Q: How does a binder hold on to a surface where water-loving carboxylates lie among valines and aromatic rings? That is the problem posed by this site on the chaperone modulatory protein CbpM, from Gammaproteobacteria.

The target sequence is: MEQASMNTTLSLQLTLEECCQLVEAPSASLVEMVEYGIVDPGGSAPRDWRFDSVALGRLRRAVRLQRELELDWQAVAVALDLLDEVGRLRAENESLRRRLLRFMEY

The starting nanobody is: EVQLVESGGGVVQPGGSLRLSCAASGFAFGYAAMAWYRQAAGIERELIASIRSDGSTDYVDSVKGRFTISRDNSENTMYLQMNSLRAEDTGLYYCARIRYALRTASYWGQGTLVTVSS

Folding the sequences together gives this model.
Amino acid sequence: MEQASMNTTLSLQLTLEECCQLVEAPSASLVEMVEYGIVDPGGSAPRDWRFDSVALGRLRRAVRLQRELELDWQAVAVALDLLDEVGRLRAENESLRRRLLRFMEY
Amino acid sequence: EVQLVESGGGVVQPGGSLRLSCAASGFAFGYAAMAWYRQAAGIERELIASIRSDGSTDYVDSVKGRFTISRDNSENTMYLQMNSLRAEDTGLYYCARIRYALRTASYWGQGTLVTVSS
């Protein structure tokens, strides 16, 4: 309850224009990133969109990948999904390894 | 907060029809690819129909010609019209926001149960 209230009070709500400035990308690129599901802002039309801090972080990752690998936005979306899956699998592997070590200690 | 709420499930005879609805909120629905998934008991969820923001659609072979996915961007709602229902169509039907390139779901609804039985 208290954490949800504090998160709501402290949450960033950036406009499309503000995100474009912060990640140094044109608005057409951010619209494509929304269409490919890289981020999902609140609001119906681009002028009404609001991005929180999690969305901003994802936009920064996407722009960095696009620049470093010279990918189109569809390929960036694929790359981000694969990286998320690798991270999930690595975390699961580490969890299972820790469980095995605890079992061996007894 | 993203919400996807399915409705329209129920019990129906073989050969019957149902129309499922998915009310969406908390994201730019008009710019999102959406899909219906189906889960039968003991089986993984399977994508059965998808619809892009421009209205273009895709279906798996087992439902092609019987099911129709559609969307109303002004109402933030997606639909699944199911005709000529068969016993094997029984299952829990989920609305999903999907990532277009991989057809992987980023958000799920709670599901609506469809039972096709004599």

A: All structures and binding effects here are computed rather than measured, and numbering is sequential, not by an antibody scheme. In the binder's CDR1 loop, Ala28 forms a backbone hydrogen bond with target Pro41, while Tyr31 rests against target Val31, Glu35, Pro46 and Trp49. In CDR3, Arg97 and Arg99 form salt bridges with target Asp40 and Asp81, respectively.

Q: Is A33T with R103K and S106A likely to strengthen binding?

A: No, it is predicted to be about neutral. None of these binder positions touches the target steadily before or after replacement, which may be why. Binder Leu102 loses its contact with target Asp81 at no evident cost, and the starting design stays.

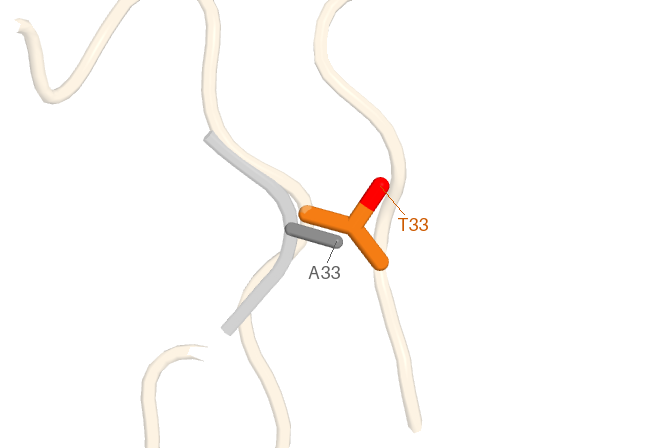
A33T has no target residue close enough to draw; close-ups show old side chains gray, new ones orange and target residues blue. Each close-up shows one of several predicted models, with close polar atoms joined by dashes; the text goes by what most predictions agree on, which may be fewer bonds.

Q: R97E with L102D: keep or toss, binding-wise?

A: Toss; predicted binding worsens greatly. Binder Arg97 pairs with target Asp40 and hydrogen-bonds to the backbone of target Val34, while binder Leu102 lies against target Val78 and Asp81. The variant cannot be placed reliably, but two new carboxylates would probably repel those aspartates.

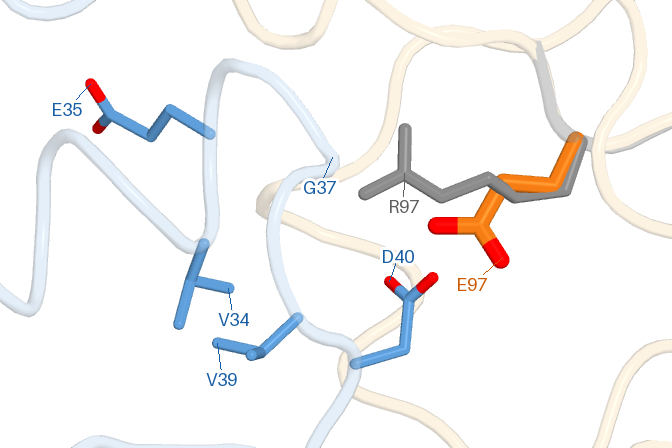
R97E is overlaid on the earlier design's position, near target Val34 and Asp40.

Q: Does R97N with R99N tend to improve or spoil binding?

A: It tends to spoil it badly in the predictions, leaving no trustworthy bound arrangement. Asparagine can hydrogen-bond, but it is short and neutral, so both salt bridges are presumably lost.

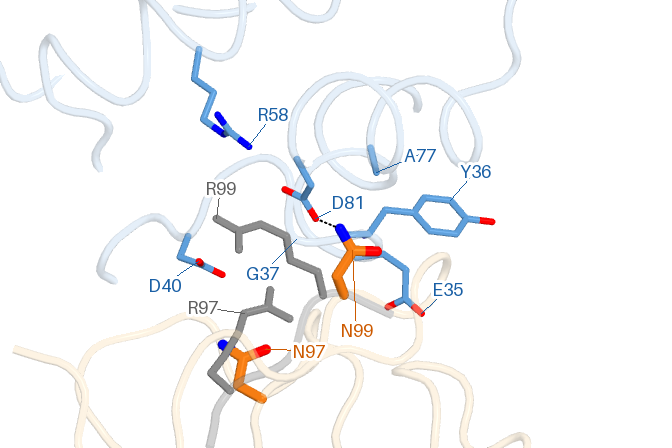
R99N and R97N appear with target Asp40, Arg58 and Asp81.

Q: Would R97H with Y107N hurt the binder's grip?

A: Yes, it is expected to weaken binding, though the new contacts are uncertain. Histidine, shorter and mostly uncharged, is probably a poor partner for target Asp40. Binder Tyr107 also grazes that aspartate, so either replacement could contribute.

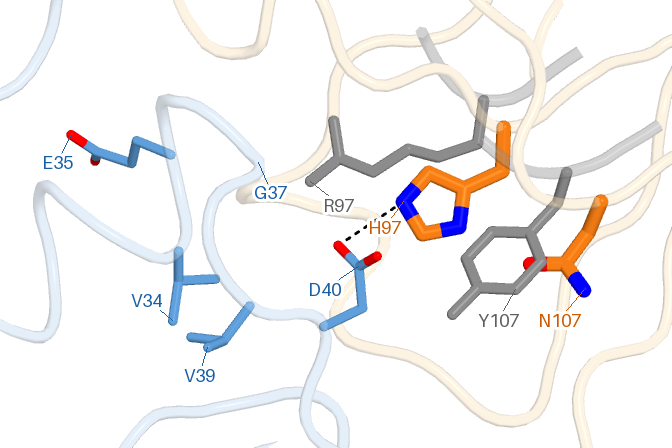
R97H and Y107N appear with target Val34, Glu35 and Asp40.

Q: Is G26H with R99L likely to strengthen binding?

A: No, predicted binding is far weaker, with no dependable geometry. Binder Gly26 only brushes target Pro41 and Gly42. Replacing binder Arg99 removes a positive charge near target Arg58, but losing the bridge to target Asp81 plausibly outweighs that relief.

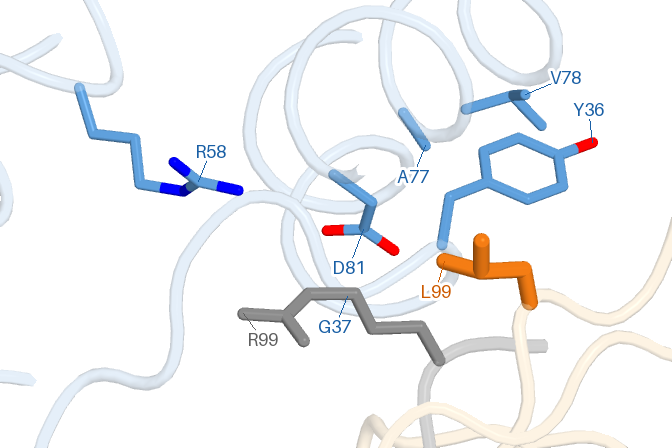
R99L appears with target Arg58, Val78 and Asp81.

Q: F27M, R99E and Y100F: keep or toss?

A: Toss; modelled binding falls sharply. Binder Phe27 lightly touches the target loop around Pro41, and binder Tyr100 skims target Tyr36. The new contacts are unresolved, but glutamate at 99, although it might suit target Arg58, would likely repel target Asp81.

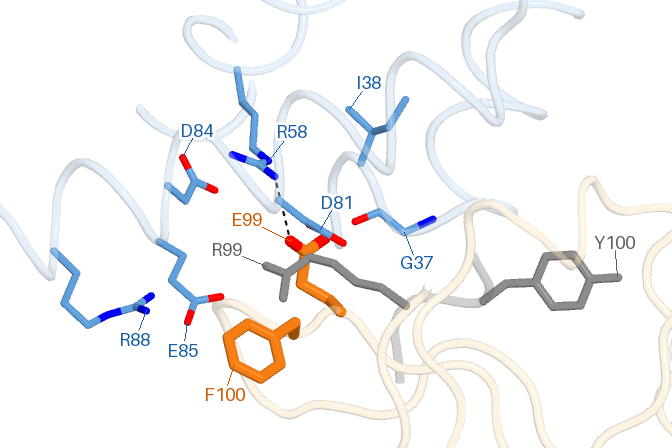
R99E and Y100F appear with target Arg58, Asp81 and Asp84.

Q: Could you tell me whether R99K with Y107N tends to improve or spoil binding?

A: It is predicted to spoil it severely, and the variant finds no convincing placement. Lysine keeps the charge, so arginine's reach and forked tip may matter at target Asp81. Binder Tyr107 is lost too, however, so the cause is not isolated.

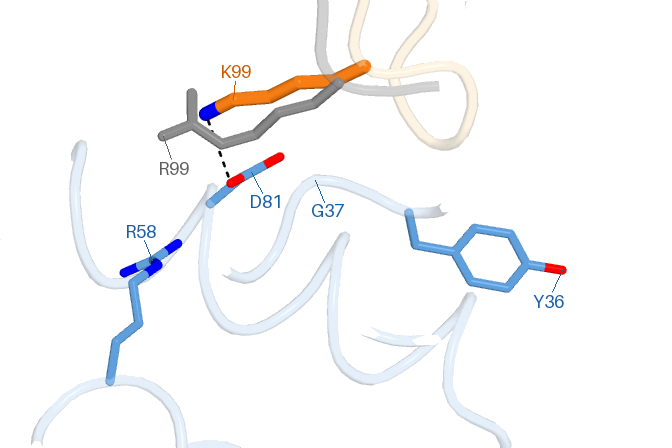
R99K appears with target Tyr36, Arg58 and Asp81.

Q: Would A32G with A33L hurt the grip?

A: No, it would improve predicted binding, and this becomes the best design so far. Neither alanine has a steady target contact. Now target Glu35 takes hydrogen bonds from the binder's Gly32 backbone and Ser53, plus a light touch from its Leu33. Removing a methyl group may let the loop approach the carboxylate. In exchange, binder Tyr31 loses its contact with that glutamate, and binder Arg97 its bond to target Val34.

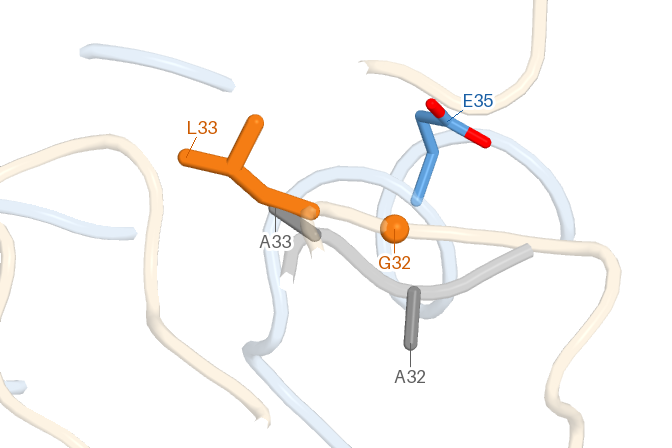
A32G and A33L appear with target Glu35.

Q: On that new background, is Y31F with G32A likely to strengthen binding?

A: No, computed binding drops steeply, with no reliable structure. Binder Tyr31, nestled among target Val31, Val34, Pro46 and Trp49, loses its hydroxyl. The restored methyl at 32 may also disturb the backbone bond to target Glu35.

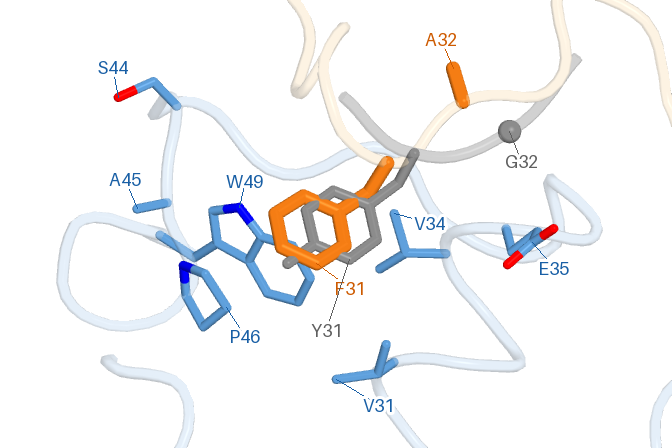
Y31F and G32A appear with target Val31, Glu35, Pro46 and Trp49.

Q: F27H, G32R and Y100I: keep or toss?

A: Toss; expected binding is much worse, and the placement is uncertain. Arginine may crowd the spot where binder Gly32 meets target Glu35, while isoleucine removes the binder ring lying against target Tyr36. Binder Phe27 has only glancing contacts to lose.

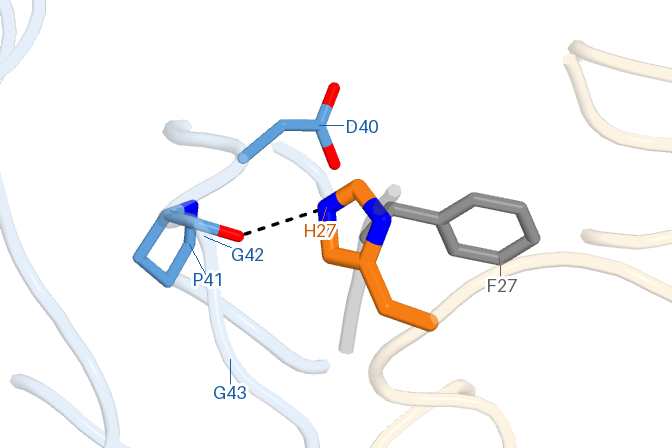
F27H appears with target Asp40, Pro41, Gly42 and Gly43.

Q: Does R97H with T104R tend to improve or spoil binding?

A: It tends to spoil predicted binding heavily. Binder Thr104 sits at the edge of target Asp81, but arginine there apparently cannot make up for losing the bridge to target Asp40. No credible complex emerges to confirm this.

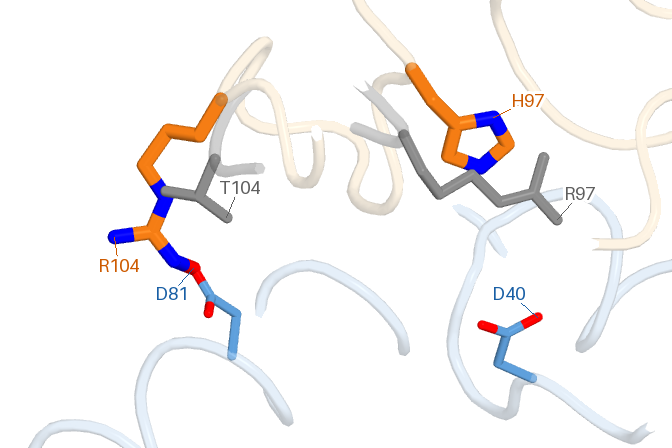
R97H and T104R appear with target Asp40 and Asp81.

Q: Would G26Y, R99V and A101W hurt the grip?

A: Yes, they would greatly weaken modelled binding, leaving the contacts undefined. Valine cannot form a salt bridge with target Asp81, and tryptophan may be too large where binder Ala101 meets target Val78. Binder Gly26 merely grazes target Gly42.

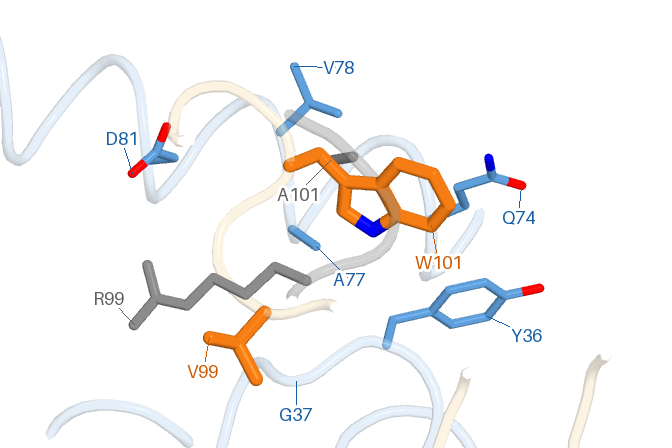
A101W and R99V appear with target Ala77, Val78 and Asp81.

Q: Is L33Y with I98L and A101G likely to strengthen binding?

A: Yes, it is predicted to, and all three are carried into the best design so far. Binder Tyr33 lies against target Glu35 and Tyr36, where leucine only brushes the glutamate. Binder Gly101 trades alanine's firmer contact with target Val78 for light touches along that helix, and position 98 has no steady contact either way.

Binder Arg97 gains hydrogen bonds to the target backbone at Val34 and Glu35, and binder Arg99 adds a salt bridge with target Asp84, though binder Gly32 loses its hydrogen bond. The smaller residue at 101 may let CDR3 settle better, but no single replacement can take the credit.

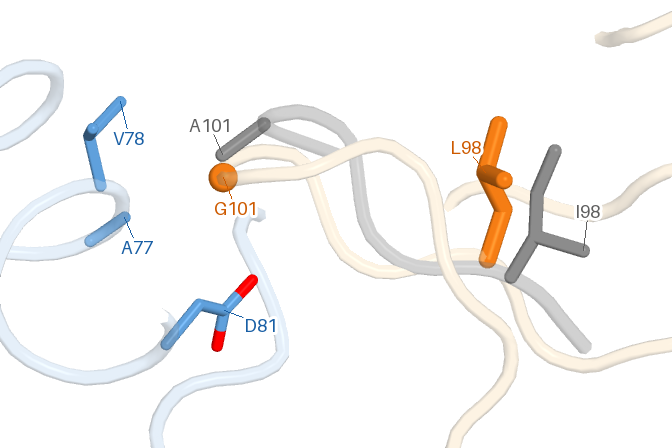
A101G and I98L appear with target Ala77, Val78 and Asp81.

Q: Y31F, Y100F and Y107P: keep or toss?

A: Toss; predicted binding is far poorer, with no clear bound geometry. In the best design so far, binder Tyr100 shares a backbone hydrogen bond with target Tyr36 and fits against it and target Gln74 and Ala77. Binder Tyr107 leans on target Asp40. Proline removes that aromatic ring and may distort the loop, and the hydroxyls lost at 31 and 100 could matter too.

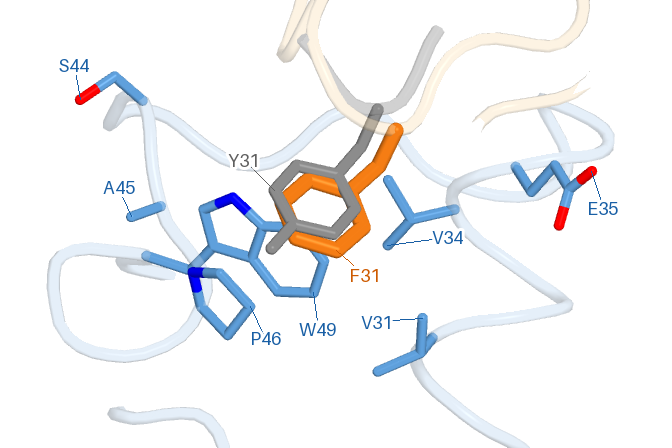
Y31F appears with target Val31, Pro46 and Trp49.

Q: Do A28Y, Y33W and R97Y tend to improve or spoil binding?

A: They are expected to spoil it badly, and the new contacts cannot be trusted. Tyrosine at 97 has no charge to offer target Asp40. Extra bulk may also crowd target Trp49 beside binder position 28, or target Glu35 and Tyr36 beside position 33.

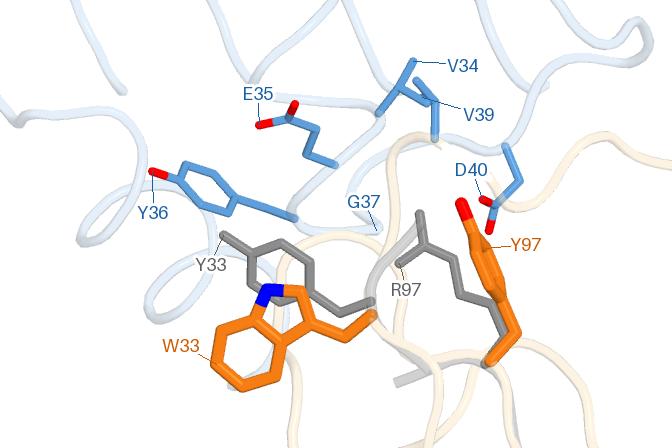
R97Y and Y33W are overlaid on the earlier design's position, near target Glu35, Tyr36 and Asp40.

Q: Would Y31L, R99L and G101Y hurt the grip?

A: Yes, computed binding weakens drastically, and the variant has no settled placement. Leucine at 99 forfeits the bridges to target Asp81 and Asp84, and leucine at 31 removes the ring beside target Trp49. Tyrosine at 101 may collide with the target helix.

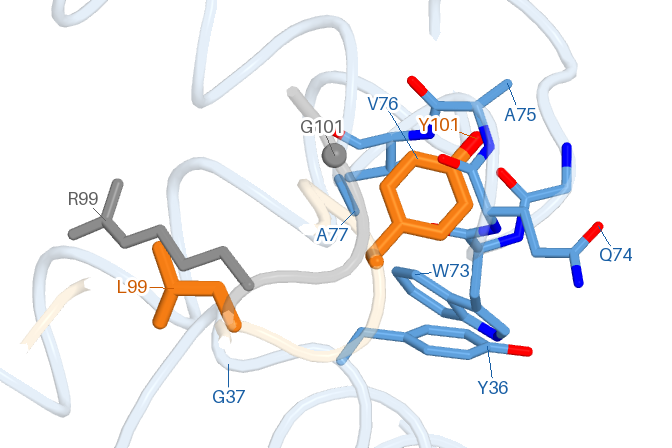
R99L and G101Y are overlaid on the earlier design's position, near target Tyr36, Gln74 and Ala77.

Q: Is Y31L with Y33H and R97H likely to strengthen binding?

A: No, the prediction is much weaker binding. Without a dependable structure the reason is an inference: smaller side chains probably cover less of target Trp49 and Tyr36, and histidine is unlikely to span target Asp40 and the nearby backbone as arginine does.

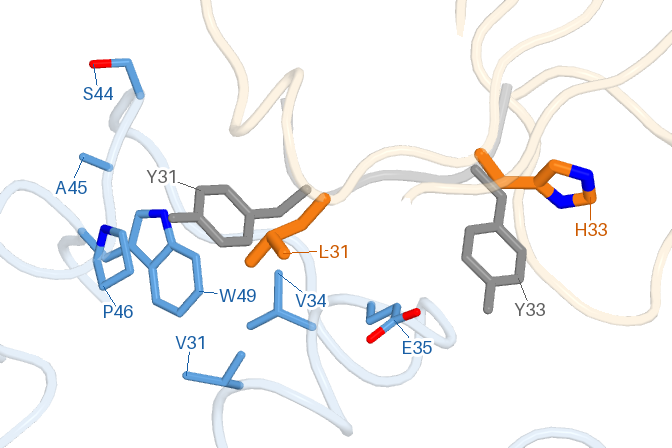
Y31L and Y33H appear with target Val31, Glu35 and Trp49.

Q: G32A with G101A: keep or toss?

A: Toss; predicted binding worsens greatly. Binder Ala32 loses glycine's light touch on target Glu35, and binder Ala101 brushes only target Val78. Binder Tyr31 regains contact with the glutamate, but the binder loses its Ala28 bond to target Pro41, its Arg99 bridge to target Asp84 and its Leu102 contact with target Leu82. Two added methyl groups seem enough to shift both loops.

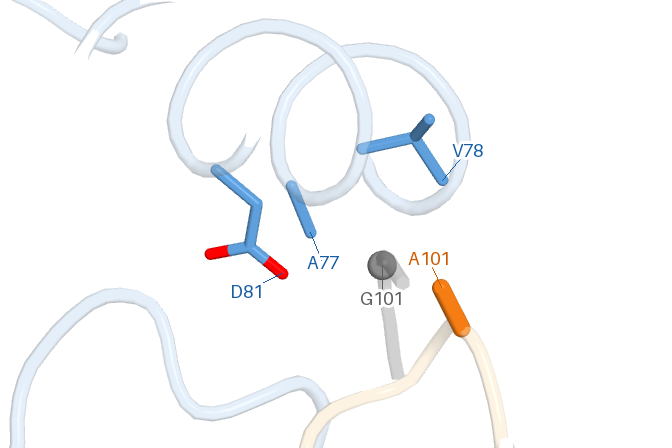
G101A appears with target Ala77, Val78 and Asp81.

Q: Which design comes out best overall?

A: The one carrying A32G, A33Y, I98L and A101G. It is predicted to bind far better than the start, with moderate confidence in its interface.

Its sequence is: EVQLVESGGGVVQPGGSLRLSCAASGFAFGYGYMAWYRQAAGIERELIASIRSDGSTDYVDSVKGRFTISRDNSENTMYLQMNSLRAEDTGLYYCARLRYGLRTASYWGQGTLVTVSS

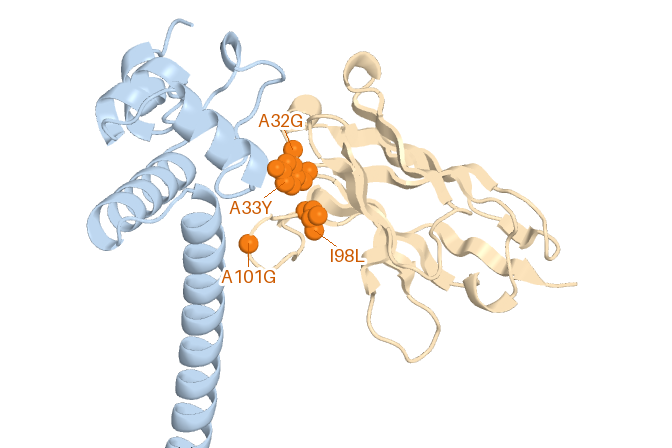
The whole final complex shows the target pale blue, the binder pale orange and side chains that differ from the start as orange spheres.

Q: What does this target want from a binder?

A: The predictions favor arginines at binder positions 97 and 99, the first for target Asp40 and nearby backbone, the second for target Asp81 and Asp84. They favor tyrosines at 31, against target Val31, Pro46 and Trp49, and at 33 and 100, around target Tyr36. Binder Ala28, Ser53 and Leu102 add hydrogen bonds, with Leu102 and Tyr107 also covering target surface. Glycines at 32 and 101 are preferred as a pair, probably because they leave room for a close fit.

The predictions argue against removing or reversing either arginine's charge, adding bulk at the glycines, or trimming the contacting tyrosines. Every variant combines replacements, so these preferences are firmer as a pattern than at any one position.